Shaping an antibody against a ParE-like toxin domain

The surface this antibody Fv covers combines strands, loops and part of the helices of its target, a gammaproteobacterial ParE-like domain from a type II toxin-antitoxin system. It mixes hydrophobic side chains with several lysines. All structures and binding effects here are computed, not measured.

Target: MSDEQNEIDVYESRRFTSALKKLSDSQLKIVEDEIDVIIKTPEIGVAKKGDLSHIRVHKFDVTNSQALLGYCWNETSIEIYLLS

Starting antibody: VH: QVQLVQSGAEVKKPGSSVKVSCKASGGTIGDHPIGWVRQAPGQGLEWVGSVIAEYDVINYARKFQGRVTITADKSSNIAYMELTSLRFEDTAVYYCARFLNPPLDGLAEDAEPDEDVWGQGTTVTVSS VL: QSALTQPPSASGSPGQSVTISCTGTYNDVGSNYDVSWYQQHAGKVPKLMIFEDDERPSGVPDRFSGSKSGNTASLTVSGLQAEDEADYYCSSSDTLVFTSVFGGGTKLTVL

Predicted structure:
């Protein structure tokens, strides 16, 4: 069995889950890999300013386009948002 | 109020390049998309690409991939669009615009905009 | 070929309602996209009339309304007035990848 200790619970917004469904297999793989980056290194995102400073933003490339993932992070969970 | 002021009209030869500037005043270009939209004479609107200056997120329409470069300088509050290898078909008015749909809803550095903002347009004429 | 299809023209008499459609080719209008509508008078810059499918910016009269069903968005202009004569463009924006596309435009004539 792989070591699952200290795994963070991951939640996705409904709009983010829906957006993933339209991606090609290769695009989806890229996004899933970037979610794994956030899970492994949740401090990588840049905190938003002001009242939303609890939200971090992670930039990455999807094929020929650039995308952002928003997320909240605490000791037990990460919640991922569609940027809108 | 945020205002976008673009550089002046350009007359260019085929095969050359043009770089259009878009300066924001009355607010920052911030975390809202600054889009580039062109309109050829008598034609419709065509999205060229966009930049989100806060995150350096840059995207291009597939038609322009490889010929367009969009940048932003957050410190000077200016966005740029450069189009290379100009053709006669690139003759158009080029607009910059700050679109209403930001990447994340909520409180941005500036007040959440209630309306879009468009530059006055920059006419680029490609002629021999 | 445009990814968003609009009728090239529409018309109505003062006081009537007119609906302009915007249909995507590959689900470009569906739930994962935000649809906006822009009005452009001749020689003027575009102005946002509807965003997020059915929201109005401040200062846009409530006789302008948007809706979306399946892969088709609609702009309805009720109580048609002479100043509504303009070109209207739909736009679909992908919020995950931050790309946009415009429809071909509809020339609205007020008879």
């Amino acid at each position: 069995m792989s070591d699952e200790q200290n795994e963070i619970d991951v939640y996705e917004s409904r709009r983010f889950t829906s957006a993933l469904k339209k991606l090609s297999d290769s695009q989806l793989k890229i996004v899933e890999d970037e979610i794994d980056v956030i899970i492994k290194t949740p401090e990588i995102g840049v905190a938003k300013k002001g009242d939303l400073s609890h939200i971090r933003v992670h930039k990455f490339d999807v094929t020929n386009s650039q995308a952002l993932l928003g997320y909240c992070w605490n000791e037990t969970s990460i919640e991922i948002y569609l940027l809108s | 109020q945020v205002q976008l002021v673009q550089s002046g009209a350009e007359v260019k030869k085929p095969g050359s390049s043009v770089k259009v500037s878009c300066k924001a005043s009355g607010g920052t270009i911030g975390d809202h998309p600054i889009g580039w939209v062109r309109q050829a004479p008598g034609q419709g609107l065509e999205w060229v690409g966009s930049v989100i200056a806060e995150y350096d997120v840059i995207n291009y329409a597939r038609k322009f991939q490889g010929r367009v470069t969009i940048t932003a300088d957050k410190s000077s509050n200016i966005a740029y669009m450069e189009l290379t290898s100009l053709r006669f078909e690139d003759t158009a008015v080029y607009y910059c615009a700050r679109f209403l749909n930001p990447p994340l809803d909520g409180l941005a550095e500036d007040a959440e905009p209630d309306e879009d903002v468009w530059g006055q347009g920059t006419t680029v004429t490609v002629s021999s | 070929q445009s990814a968003l299809t609009q009728p090239p023209s529409a018309s109505g008499s003062p006081g009537q309602s007119v609906t302009i459609s915007c249909t995507g080719t590959y689900n470009d209008v569906g739930s994962n996209y935000d649809v906006s509508w822009y009005q452009q008078h001749a020689g003027k810059v575009p102005k946002l009339m509807i965003f997020e499918d059915d929201e109005r910016p401040s200062g846009v009269p409530d006789r302008f309304s948007g809706s979306k069903s399946g892969n088709t968005a609609s702009l309805t202009v009720s109580g048609l007035q002479a100043e509504d004569e303009a070109d209207y463009y739909c736009s679909s924006s992908d919020t995950l990848v931050f790309t946009s596309v415009f429809g071909g435009g509809t020339k609205l004539t007020v008879l």

Antibody residues are marked HC (heavy chain) or LC (light chain) and numbered sequentially along each chain; unmarked residues belong to the target. Initially, CDR-H2 lies along Val57, Lys59, Gln66 and Leu68, while CDR-H3 and CDR-L3 meet Leu83 and Ser84. Each round is compared with the parent sequence, the best design so far.

Round 1 combines HC Glu54Arg with LC Tyr33Gln, and the predicted effect is negative. HC Glu54, in CDR-H2, forms a salt bridge with Lys49, while LC Tyr33 has no steady contact. The variant cannot be placed reliably, but arginine would plausibly repel the lysine.

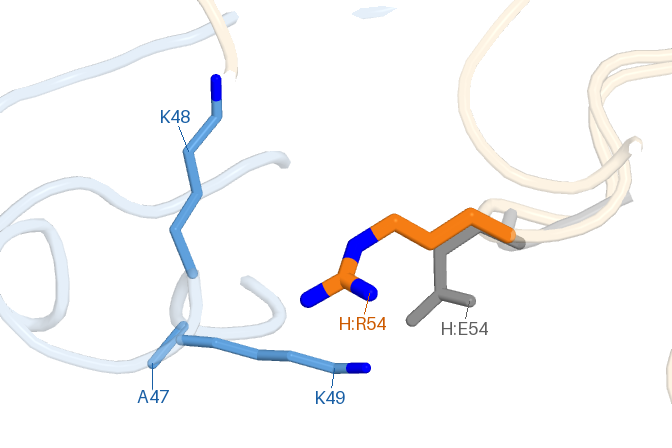
HC Glu54Arg near Lys48 and Lys49, with the old side chain gray, the new one orange and target residues blue. The close-ups each come from a single predicted structure, whose polar contacts are dashed; only those that persist from model to model count as bonds in the text.

In round 2, HC Tyr55Leu, LC Asn32Met and LC Thr95Met are strongly disfavored by the calculation. The original residues rest against Val57 and Leu68, Lys22, and Ser84, respectively. With the new pose uncertain, any of these sites could be responsible.

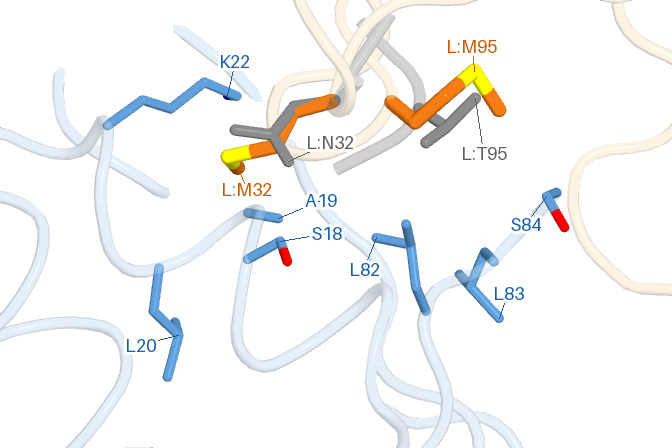
LC Asn32Met and LC Thr95Met near Lys22 and Ser84, overlaid on the parent's pose.

Round 3 tries LC Asp94Glu and LC Leu96Asn in CDR-L3, with a large negative predicted effect. LC Asp94 has no steady partner, and LC Leu96 grazes Leu23, Gln66, Ala67 and Leu68. No dependable pose emerges; a polar amide may suit these mostly nonpolar neighbors poorly.

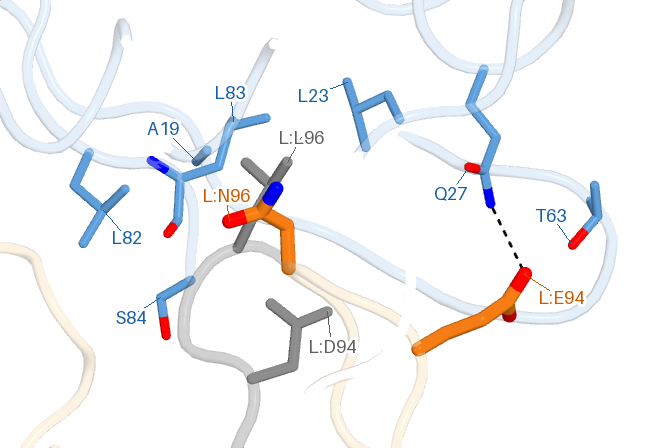
LC Leu96Asn and LC Asp94Glu near Leu23, Gln27 and Leu83.

Round 4 brings HC Ile58Thr, HC Pro103Glu and LC Thr95Val, which the calculation favors. In CDR-H3, a proline that only brushes the target becomes a glutamate that pairs with Arg15 and lies against Leu82. LC Val95 contacts Lys22 where threonine met Ser84, and HC Thr58 keeps the backbone hydrogen bond to Gln66. The new salt bridge is an attractive explanation, though its share is not isolated. All three substitutions enter the parent sequence.

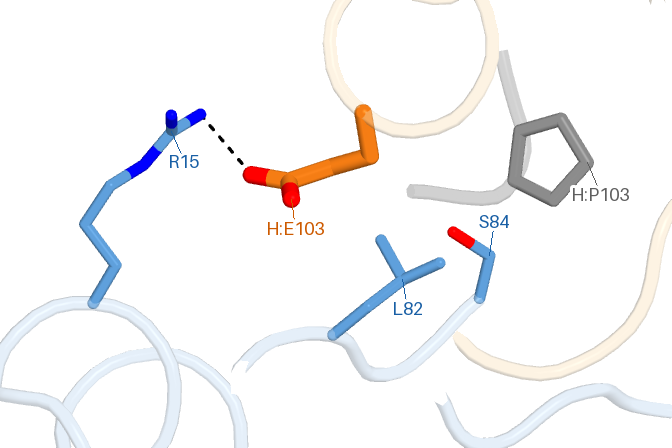
HC Pro103Glu beside Arg15 and Leu82, with the old binder overlaid on the new pose.

For round 5's HC Ala108Tyr, LC Leu96Ile and LC Thr99Ser, the predicted effect is sharply negative. In the current parent, LC Leu96 nestles among Gln27, Val31, Val62, Ala67 and Leu83. Isoleucine gains Leu23 but loses both valines and the alanine, suggesting that shape matters as well as hydrophobicity. The other two positions are peripheral, and the HC Glu103 salt bridge also disappears.

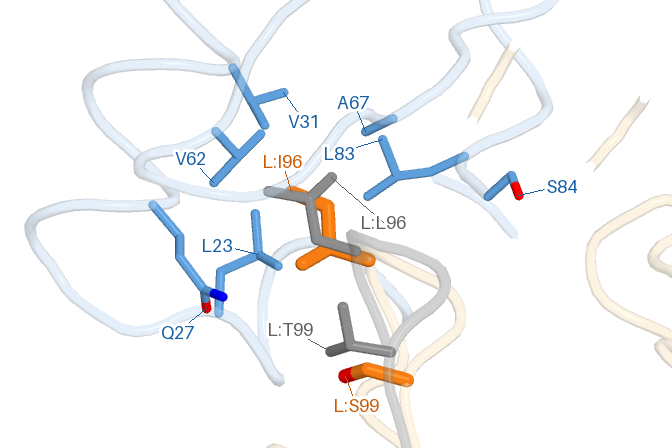
LC Leu96Ile and LC Thr99Ser near Leu23, Val31 and Val62.

HC Leu104Ile and HC Gly106Ser leave the prediction essentially unchanged in round 6. Isoleucine settles against Lys48, Leu52 and Leu83, where leucine only skimmed Leu68 and Leu82, and serine makes no lasting contact. Losing the HC Glu103 salt bridge may offset the gains, and the parent stays.

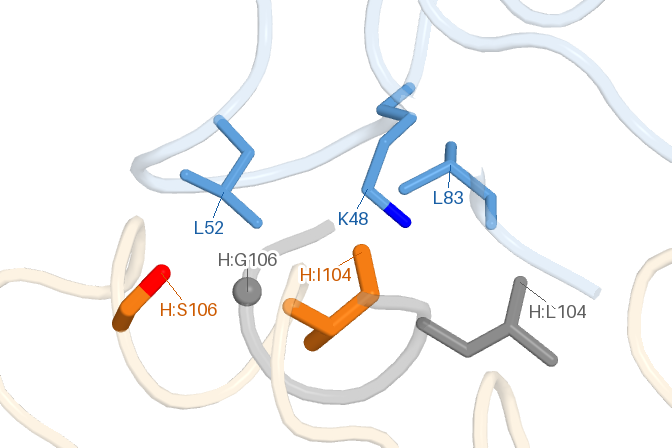
HC Leu104Ile and HC Gly106Ser near Lys48, Leu52 and Leu83, with the old binder overlaid on the new pose.

The calculation strongly disfavors round 7's HC Glu54Arg, HC Tyr55Phe and HC Gly106Asp. Phenylalanine still covers Val57 and Leu68 but loses tyrosine's hydrogen bonds to Lys48 and Lys59. Arginine puts positive charge beside Lys48, which the new aspartate hardly reaches, and HC Asp31 loses its salt bridge there. Lys48 appears to need better polar partners.

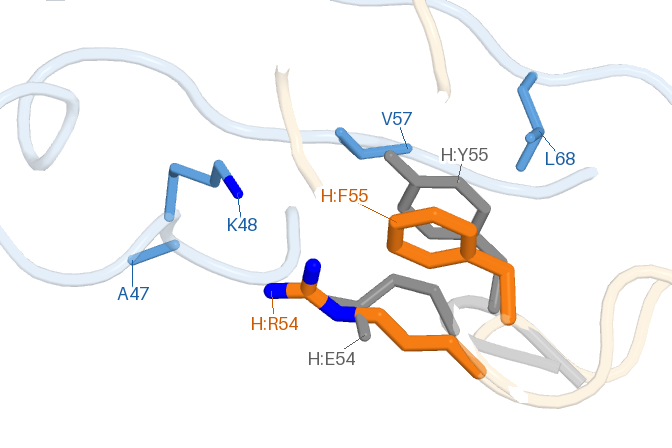
HC Tyr55Phe and HC Glu54Arg near Lys48, Val57 and Leu68.

Round 8 makes HC Ile52Val, HC Glu103Leu and HC Gly106Phe, and is disfavored. Leucine touches Leu82 and Leu83 but cannot pair with Arg15, probably a poor trade. Neither the valine nor the phenylalanine holds a contact.

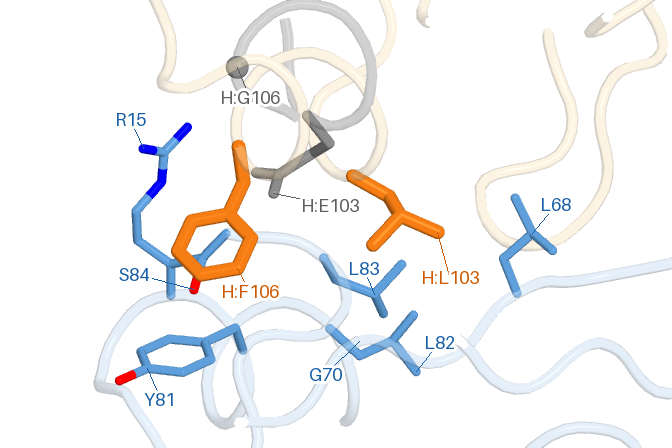
HC Glu103Leu and HC Gly106Phe near Arg15, Leu82 and Leu83.

With HC Asp31Leu, HC Tyr55Ser and LC Ser31Glu, round 9 has a strongly negative predicted effect. HC Leu31, in CDR-H1, exchanges the Lys48 salt bridge for contact with Leu83. HC Ser55 retains Lys59 and Leu68 but seems too small to span Lys48 and Val57. LC Glu31 finds no partner.

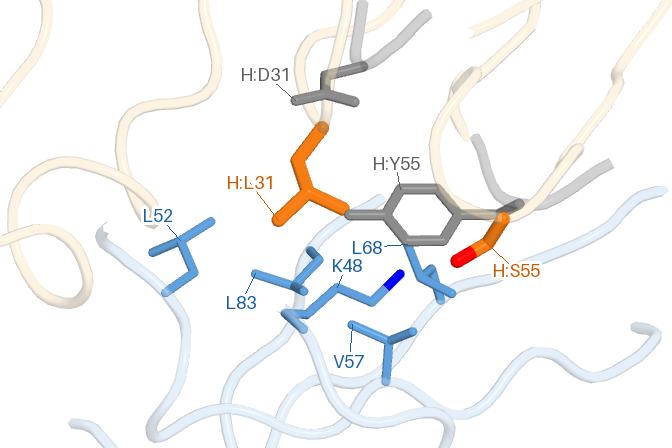
HC Tyr55Ser and HC Asp31Leu near Lys48, Val57, Leu68 and Leu83.

Round 10 pairs LC Ser31Asp with LC Leu96Thr and is heavily disfavored. The serine only brushes Lys22, whereas the leucine fills the pocket around Val31 and Val62. The variant's placement is unresolved, but shorter, more polar threonine would likely fill that space less well.

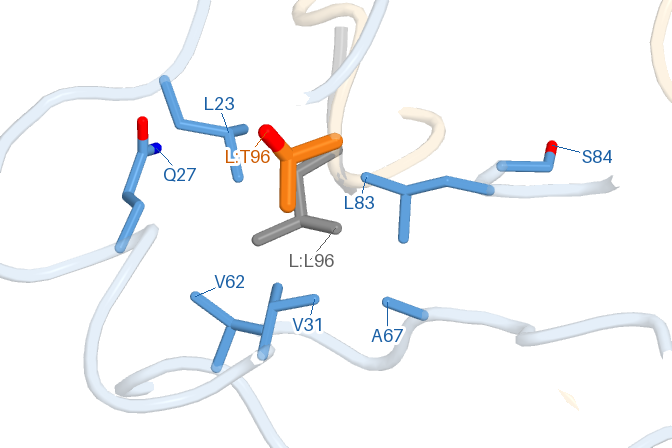
LC Leu96Thr among Leu23, Val31, Val62 and Ala67.

The predicted effect of HC Asp56Glu, HC Thr58Leu and HC Glu103Met in round 11 is negative. The two CDR-H2 positions lose their backbone hydrogen bonds to Lys59 and Gln66, perhaps because the loop shifts. Methionine keeps neither Arg15 nor Leu82.

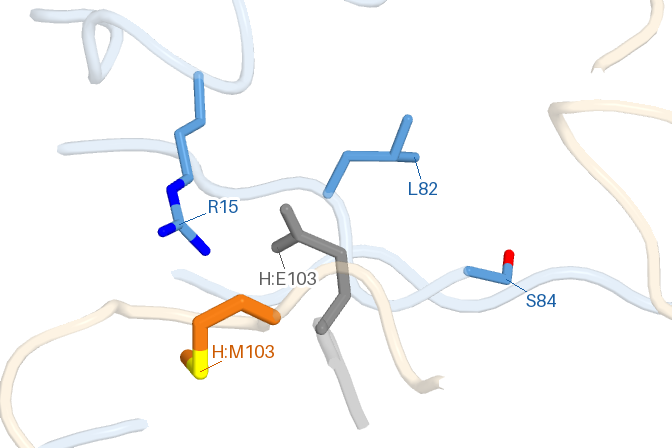
HC Glu103Met near Arg15 and Leu82.

In round 12, HC Asp56Phe, HC Asn59Arg and LC Leu96Glu are strongly disfavored. The parent's aspartate bonds to Lys59 through its backbone, and its asparagine bonds to Ser65 and Gln66. No trustworthy pose results, though burying glutamate in the leucine's pocket should be costly.

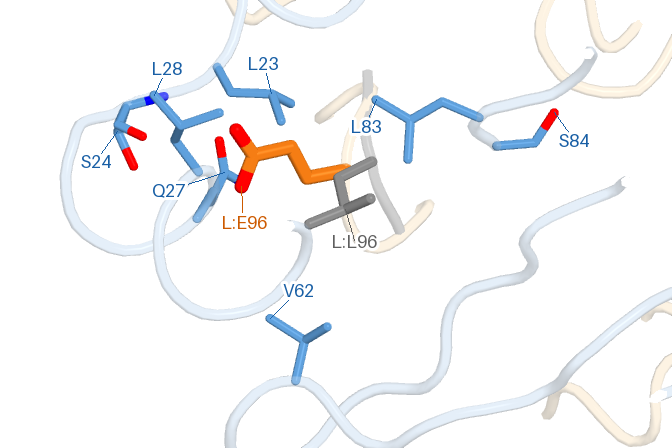
LC Leu96Glu near Leu23, Gln27 and Val62, overlaid on the parent's pose.

Round 13 introduces HC Tyr55His, LC Ser31Asn and LC Leu96Pro, for a large negative predicted effect. Two well-connected residues change together, along with a marginal one near Lys22, and the pose becomes uncertain. Histidine may lack tyrosine's reach, and proline may distort CDR-L3.

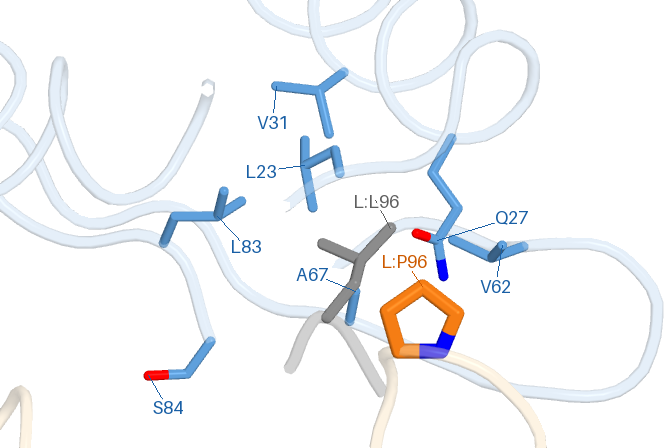
LC Leu96Pro near Val31, Val62 and Ala67, overlaid on the parent's pose.

HC Glu103Ile and LC Asn32Asp, in round 14, are markedly disfavored by the calculation. Isoleucine touches Arg15 and Leu83 without a salt bridge. In CDR-L1, aspartate still meets Lys22 but loses the backbone hydrogen bond and forms no ion pair. Opposite charges evidently need suitable geometry too.

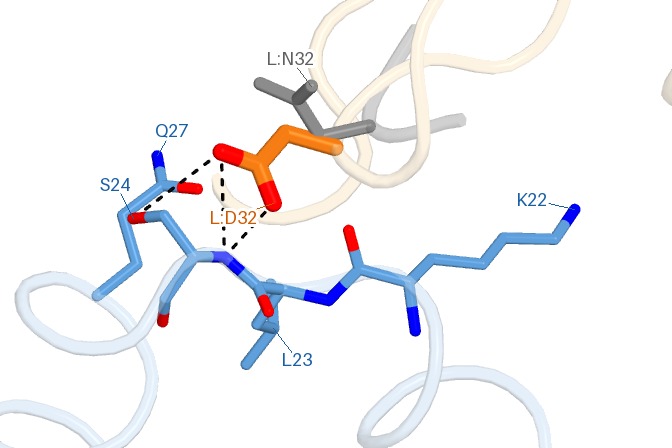
LC Asn32Asp near Lys22, Ser24 and Gln27.

Round 15 tests HC Asp31Lys and HC Leu104Gly, and the predicted effect is strongly negative. The first reverses a charge paired with Lys48; the second removes a side chain lightly touching Leu68 and Leu82. Repulsion or a looser CDR-H3 could contribute, but there is no reliable pose to check.

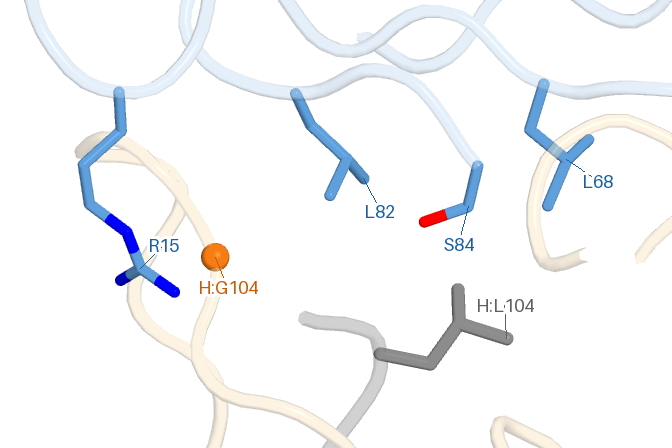
HC Leu104Gly near Leu68 and Leu82, overlaid on the parent's pose.

Round 16's HC Tyr55Ile and LC Phe98Gln are also strongly disfavored. Both original rings lie against Leu68, with LC Phe98 reaching Ser84 as well. The variant cannot be confidently positioned, possibly because that hydrophobic patch loses cover from both sides.

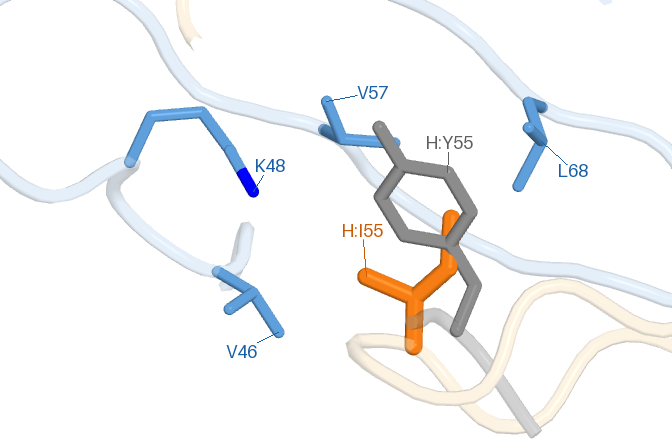
HC Tyr55Ile near Lys48, Val57 and Leu68.

For HC Asp31His, HC Asp56Asn and LC Phe98Glu in round 17, the predicted effect is negative. Histidine gives up the Lys48 salt bridge, and glutamate leaves Leu68, either of which could explain the drop. Asparagine preserves the backbone bond to Lys59.

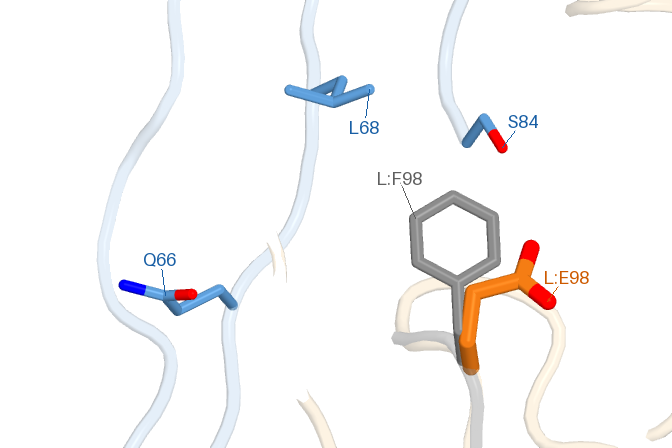
LC Phe98Glu near Gln66, Leu68 and Ser84.

Round 18 combines HC Pro33Leu with HC Gly106Ser, and the calculation strongly favors it. Neither position 33 residue steadily contacts the target, and serine, like glycine, only grazes Leu52, so direct contacts do not explain the gain. Elsewhere, LC Leu96 adds Leu23 and Leu82, while HC Asp31 loses its salt bridge. The loops may be resettling. The serine also appears in neutral round 6, but with a different partner, so neither substitution can take sole credit. Both are kept.

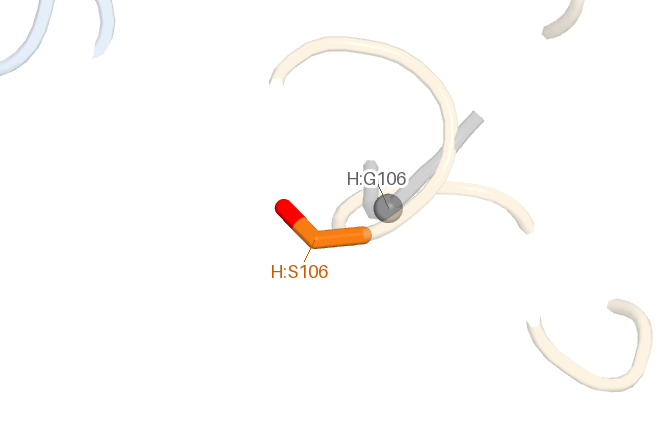
HC Gly106Ser, with no target residue close enough to be drawn.

This design is the best overall, with predicted binding far better than the start and a confidently modelled interface. It carries HC Pro33Leu, HC Ile58Thr, HC Pro103Glu, HC Gly106Ser and LC Thr95Val.

Final antibody: VH: QVQLVQSGAEVKKPGSSVKVSCKASGGTIGDHLIGWVRQAPGQGLEWVGSVIAEYDVTNYARKFQGRVTITADKSSNIAYMELTSLRFEDTAVYYCARFLNPELDSLAEDAEPDEDVWGQGTTVTVSS VL: QSALTQPPSASGSPGQSVTISCTGTYNDVGSNYDVSWYQQHAGKVPKLMIFEDDERPSGVPDRFSGSKSGNTASLTVSGLQAEDEADYYCSSSDVLVFTSVFGGGTKLTVL

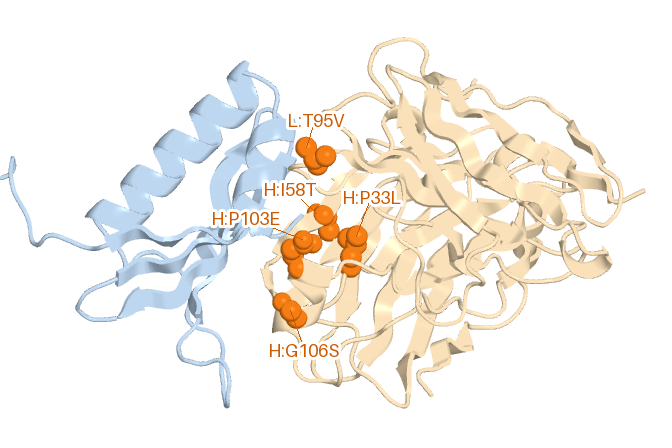
The final complex, with the target pale blue, the binder pale orange and side chains that differ from the start as orange spheres.

What the predictions favor for this target is a fitted hydrophobic center with polar partners around it. LC 96 suits leucine, lodged among Leu23, Val31, Val62, Ala67 and Leu82. HC 55 suits tyrosine, which covers Val57 and Leu68 while hydrogen bonding to Lys48, and LC 98 suits phenylalanine against Leu68 and Leu83. CDR-H2 should keep its backbone bonds to Lys59, with HC Asn59 bonding to Ser65. Well-placed acids meet the basic residues: HC Glu103 and LC Glu52 pair with Arg15, HC Glu54 with Lys48, and LC Asp34 with Lys22.

The calculations argue against positive charge near Lys48 and Lys49, hydrophobic replacements for HC Glu103, polar ones for LC Phe98, and even conservative changes to HC Tyr55 or LC Leu96. Since every substitution is tested alongside others, these preferences are inferences from recurring patterns.